# Designing a minibinder for a MarR family regulator

The target was a MarR family DNA-binding transcriptional regulator from Methanosarcinales.

Target sequence: MPAQLSFEKVDKYYQKILTKNEKLEKYADVSFSSFSYLMVVRSLSNPTISELASAMDVKKPSASTMVRKLVDMGLLETERSVSDKRVCKLILSVEGNEVIELGRSADDLFFGKIAEILDDNEFEVFAGLWEKITSNLEGERGK

Starting binder sequence: MDEAFERVERRIERNMDAESRREAQEAVEAIRREAERVEREGGPNADLELLVLLVALIFISHMRFFFPR

Every gain, loss and neutral effect reported here, like every structure, was computed rather than measured.

## The binder's tail and first two helices

Round 1 introduced R69M; relative to the starting design, predicted binding improved, making this the running best. Neither arginine nor methionine at the binder's last position held a steady contact with the target, so the contacts did not explain the gain.

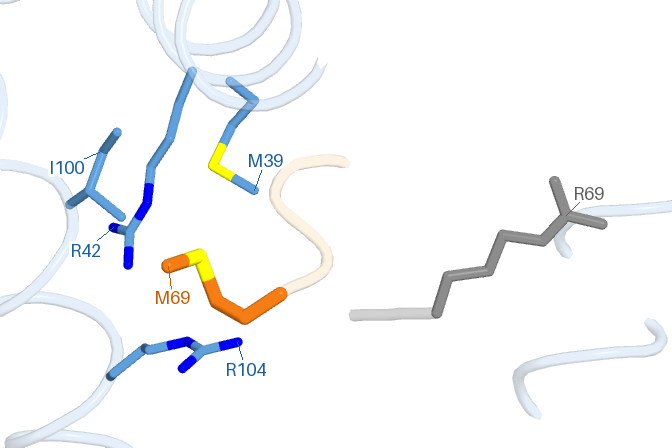
R69M with target Met39, Arg42, Ile100 and Arg104 in blue, the old side chain (gray) overlaid on the pose of the new one (orange). These views use one predicted model apiece and draw its polar contacts as dashes; the discussion ignores those that don't recur across predictions.

In round 2, Q25R/M63G/F65P left the modelled hold tighter, and all three mutations were carried forward. In the binder's tail, Pro65 gained a contact with target Phe35, while Gly63 only grazed target Phe32, against which Met63 had packed. Binder position 25, in helix 2, had no lasting contact either way. No single mutation could be credited.

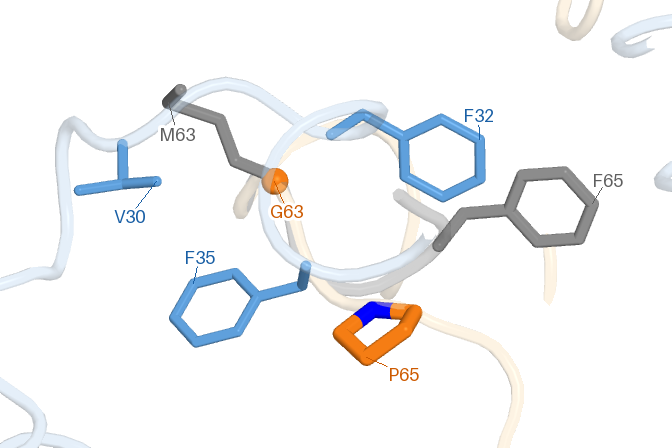
F65P and M63G, old binder overlaid on the new pose, with target Val30, Phe32 and Phe35.

If tested, round 3's R7F would be expected to finish about level with the running best, which was retained. This helix 1 position still packed against target Phe7 but lost its salt bridge to target Glu8, suggesting that the bridge was dispensable.

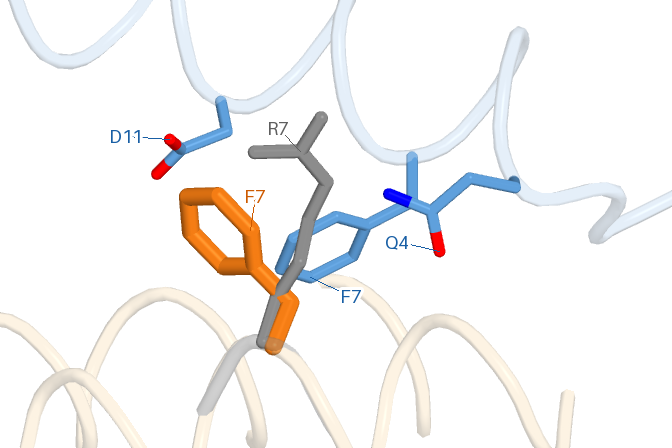
R7F, old binder overlaid on the new pose, with target Gln4, Phe7 and Asp11.

Round 4 brought the reversal M69R; computed binding deteriorated, and methionine stayed. In the running best, binder Met69 now lay against target Phe111, Phe123, Phe126, Ala127 and Trp130. Arginine instead touched target Glu131 and formed a salt bridge with Asp108, apparently a poor exchange for filling a hydrophobic pocket.

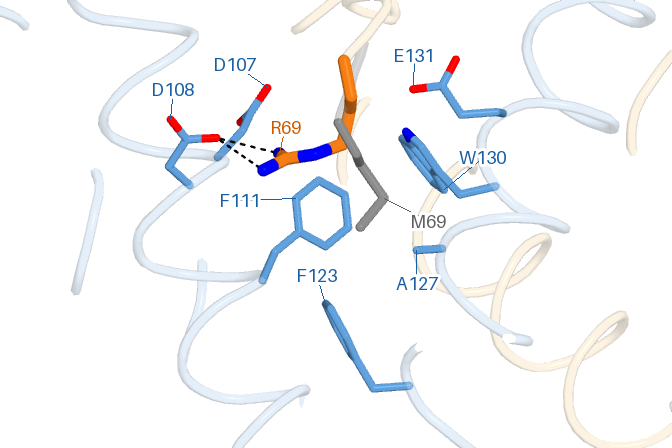
M69R with target Asp108, Phe111, Phe123, Trp130 and Glu131.

## Helix 3 and the target's aromatic surface

In round 5, V52M/V55E/P65F left the predicted hold far looser and was discarded. Binder Val52 had packed against target Phe126, Leu129, Trp130 and Ile133, and binder Val55 against target Phe110 and Trp130. The variant could not be placed reliably. Burying glutamate's charge among aromatic rings was a plausible cause, though the other mutations could have contributed.

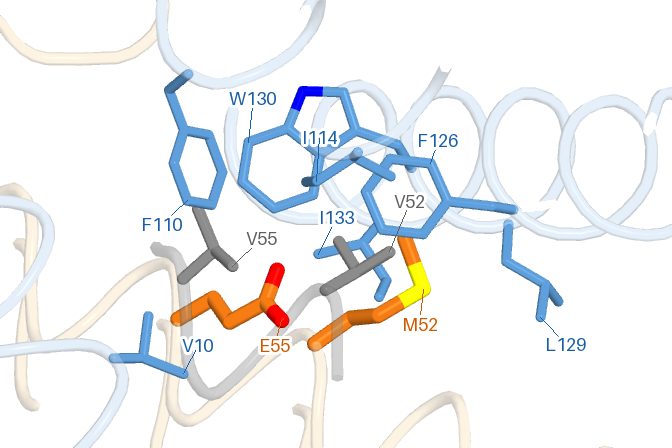
V52M and V55E with target Phe110, Phe126, Leu129, Trp130 and Ile133.

Round 6's F59L/G63L was predicted to come out behind the running best and was dropped. Binder Leu59 kept target Tyr14, Phe110 and Trp130 but lost Asp107 and Phe111, which the larger ring had reached. Binder Leu63, like glycine, merely brushed the target.

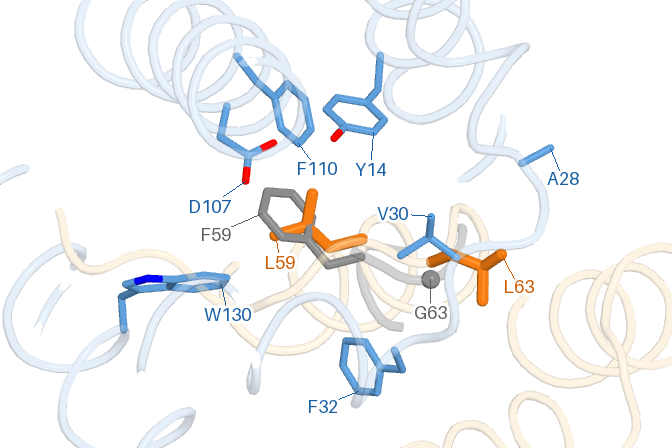
F59L and G63L with target Tyr14, Phe32, Asp107, Phe110 and Trp130.

Round 7 tried E49V/F59Y; modelled binding weakened, and neither was kept. Binder Val49 still touched target Leu129, and binder Tyr59 preserved the ring's packing while adding a hydrogen bond to target Asp107. Elsewhere, binder Phe67 lost its backbone hydrogen bond to target Trp130. A new hydrogen bond thus did not guarantee a gain, perhaps because burying a hydroxyl means stripping away its water.

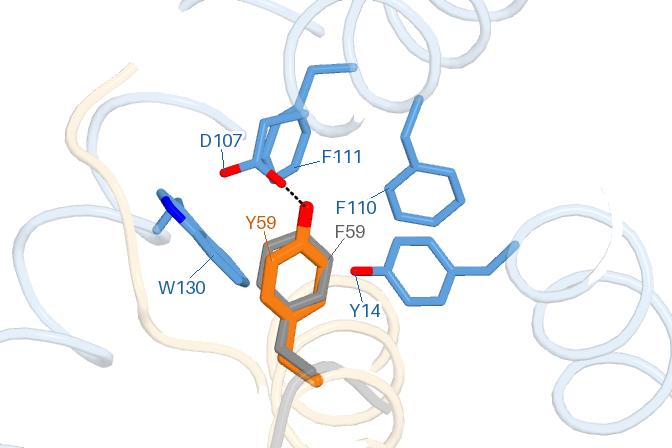
F59Y with target Tyr14, Asp107, Phe110, Phe111 and Trp130.

In round 8, V55Y made the computed grip far looser, so valine remained. Binder Tyr55 kept target Phe110 and reached Val10 and Phe126, but lost Trp130. Binder Asn45 and Leu48 also lost contacts, suggesting that the bulky ring displaced helix 3.

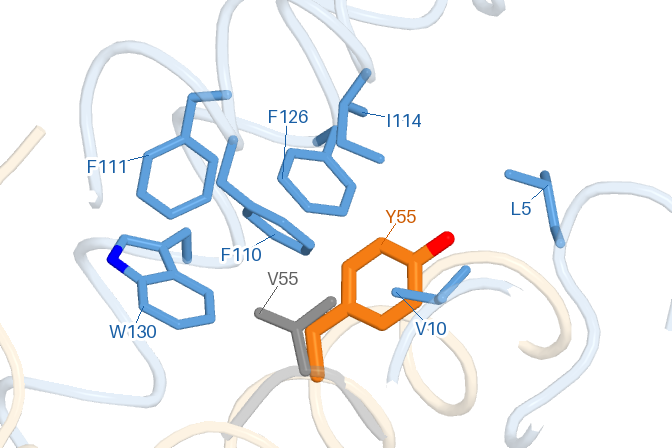
V55Y with target Val10, Phe110, Phe126 and Trp130.

In a test, round 9's N45I/L48W/H62Y would be expected to roughly match the running best, which stood. Binder Tyr62 reproduced histidine's hydrogen bond to target Asp11 and its packing against Tyr14, Gln15 and Leu18. Binder Trp48 additionally reached target Pro2, and binder position 45 shifted from target Val125 to Leu129, without net benefit.

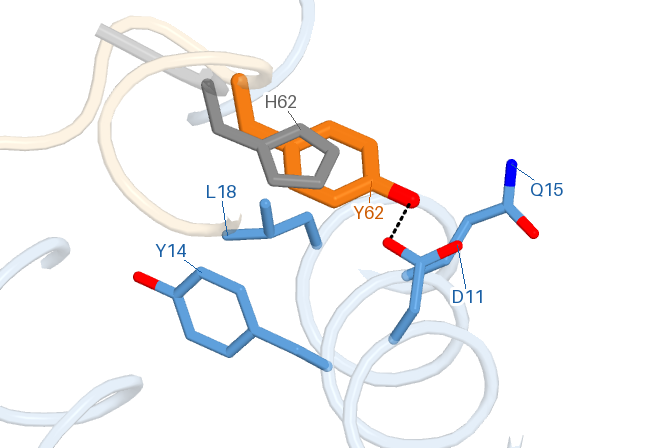
H62Y with target Asp11, Tyr14, Gln15 and Leu18.

Round 10 combined A4L/I58M/F59I; predicted binding declined, and the set was rejected. Binder Leu4 stayed against target Phe7, and binder Met58 added target Phe110. Binder Ile59, however, retained only target Tyr14 and Trp130. Thinner aromatic packing may have mattered, but its effect was not isolated.

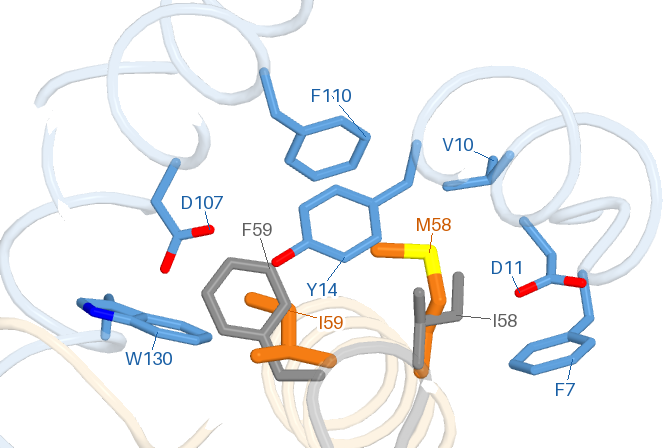
I58M and F59I with target Phe7, Tyr14, Phe110 and Trp130.

In round 11, D47M/F59I left the modelled hold about as it was and was not adopted. Binder Met47 only skimmed target Pro2, while binder Ile59 this time kept target Phe110 alongside Tyr14 and Trp130. Losing the ring at binder position 59 was therefore tolerable in at least one combination.

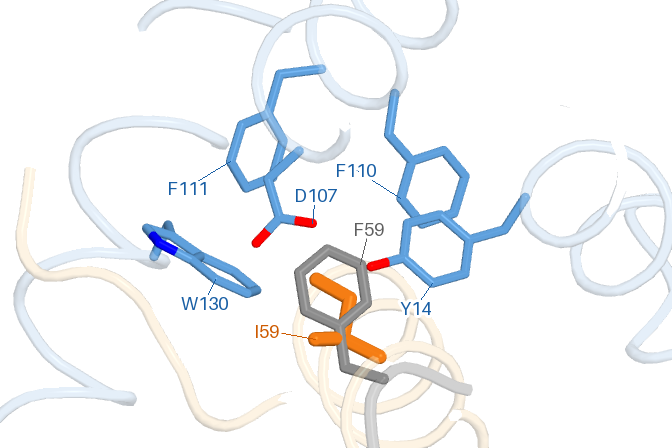
F59I with target Tyr14, Asp107, Phe110, Phe111 and Trp130.

Round 12's V55I/F59L/M69R was expected to trail the running best and was set aside. Binder Ile55 added target Phe111 and Phe126, but binder Leu59 lost target Asp107 and Phe111. Binder Arg69 abandoned the hydrophobic pocket, as in round 4, which could account for the decline.

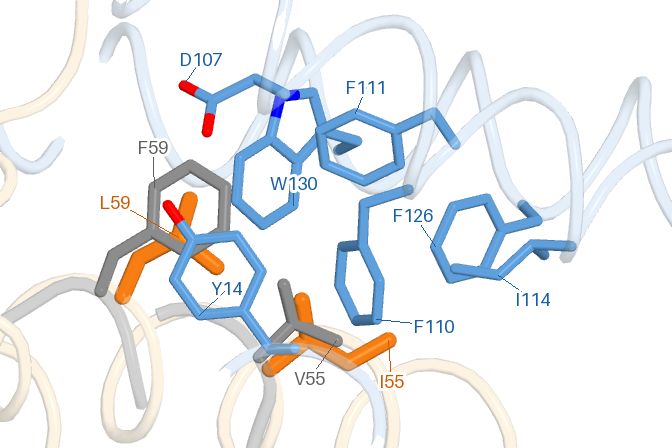
V55I and F59L with target Tyr14, Phe110, Phe111, Phe126 and Trp130.

## The flanking helices and the loop after helix 3

Round 13 introduced A27I; computed binding improved, and this became the running best. In helix 2, binder Ala27 had scarcely reached target Leu137, whereas isoleucine packed against target Phe32 and Arg141. The larger hydrophobic side chain probably filled space that alanine had left empty.

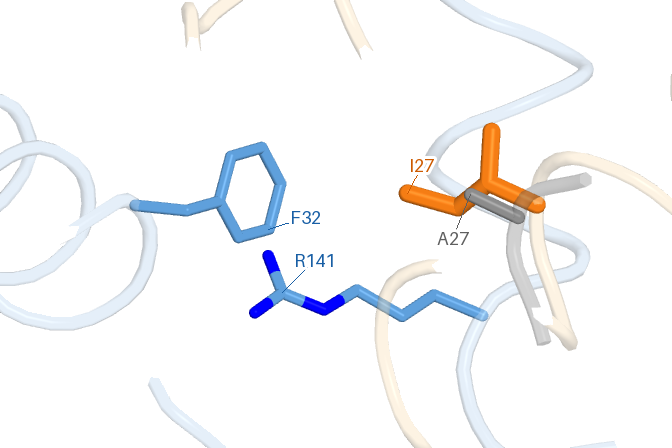
A27I with target Phe32 and Arg141.

In round 14, F67V left the predicted hold essentially unchanged, and phenylalanine stayed. Binder Val67 traded packing against target Met39, Gly103 and Arg104 for Asp107, but preserved the backbone hydrogen bond to target Trp130. The backbone may have mattered more here than the ring.

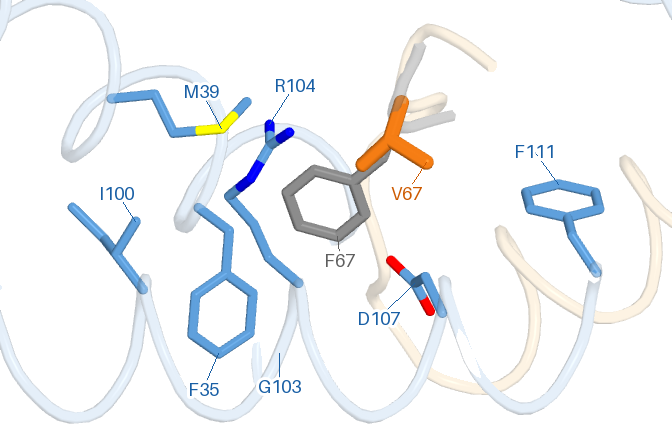
F67V with target Met39, Gly103, Arg104 and Asp107.

If tested, round 15's R7F/P68M would be expected to come out ahead of the running best; both mutations were carried forward. Binder Met68 kept proline's backbone hydrogen bond to target Arg104 and added packing against Glu131. Binder Phe7 again met target Phe7 without the bridge to Glu8. R7F alone had been neutral, which pointed toward P68M, although that comparison came from an earlier design.

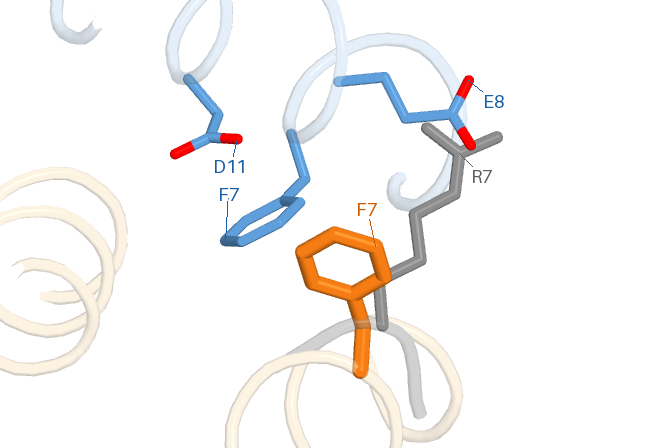
R7F with target Phe7, Glu8 and Asp11.

Round 16 brought R64Y; modelled binding deteriorated sharply, and arginine was retained. Binder Arg64 had formed a salt bridge with target Asp107 and hydrogen bonds to target Tyr14 and the Gly103 backbone. Tyrosine offered only packing against target Leu18 and Phe35, so losing that polar network was the likely cause.

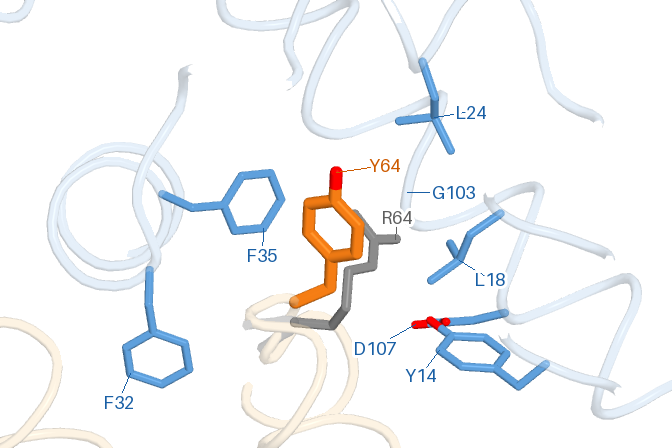
R64Y with target Tyr14, Leu18, Phe35, Gly103 and Asp107.

In round 17, V8L/L48P/F66I left the computed hold much looser and was discarded. Binder Leu8 still touched target Phe7, but binder Pro48 lost target Leu118, and binder Ile66 lost target Leu137 and Glu138. Proline, lacking a backbone NH, may also have disturbed helix 3. These effects could not be separated.

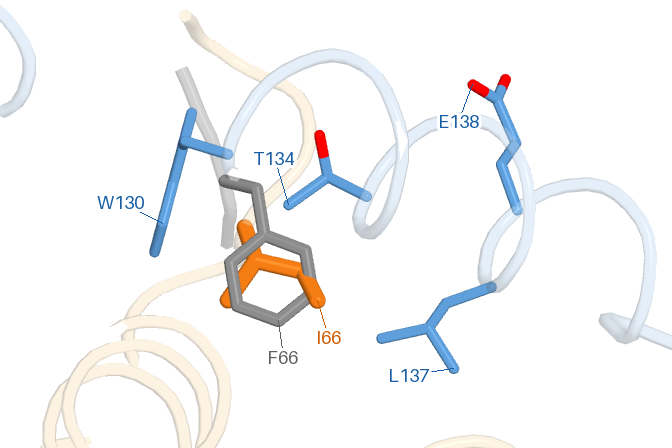
F66I with target Trp130, Thr134, Leu137 and Glu138.

Round 18's F59L/R64M was predicted to fall far behind the running best and was not kept. Binder Leu59 lost target Phe111. Binder Met64 preserved arginine's packing against target Tyr14, Phe35 and Gly103 but none of its polar bonds. Together with round 16, this suggested that packing alone could not replace them, though F59L may have shared the cost.

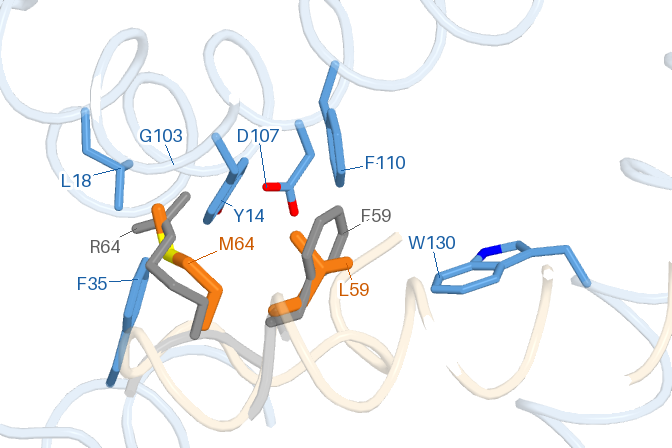
R64M and F59L with target Tyr14, Phe35, Gly103, Asp107 and Trp130.

## The whole interface

The best design overall came from round 15. It carried R7F/Q25R/A27I/M63G/F65P/P68M/R69M, had a confidently modelled interface and was predicted to bind far better than the start.

Final binder sequence: MDEAFEFVERRIERNMDAESRREAREIVEAIRREAERVEREGGPNADLELLVLLVALIFISHGRPFFMM

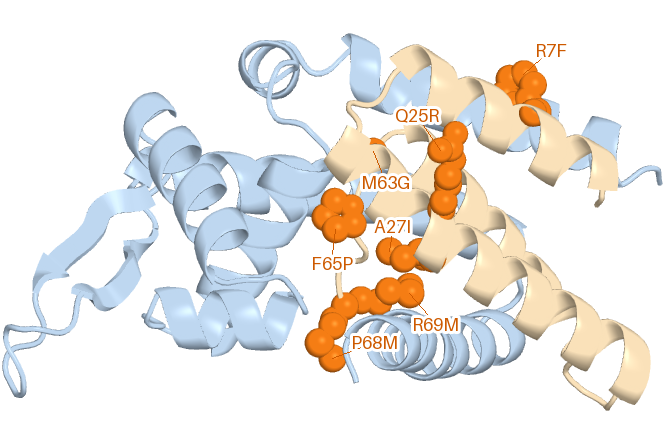
The final complex, with the target pale blue, the binder pale orange and side chains that differ from the start as orange spheres.

The predictions favored a hydrophobic face on binder helix 3, with Val52, Val55, Ile58 and Phe59 covering target Phe7, Tyr14, Phe110, Phe126 and Trp130. Binder position 55 was best small and nonpolar, and nothing surpassed phenylalanine at 59, although isoleucine was tolerated once. At binder position 62, histidine or tyrosine could supply the hydrogen bond to target Asp11.

Beyond that helix, they favored binder Arg64 for its polar bonds to target Asp107, Tyr14 and Gly103, binder Met69 for the aromatic pocket, and binder Ile27 against target Phe32. Binder positions 7 and 67 appeared more permissive. The predictions argued against an aromatic ring at binder position 55, removing arginine from 64 and placing it at 69. Less certainly, because other mutations came with them, they also disfavored a charge at 55 and proline at 48.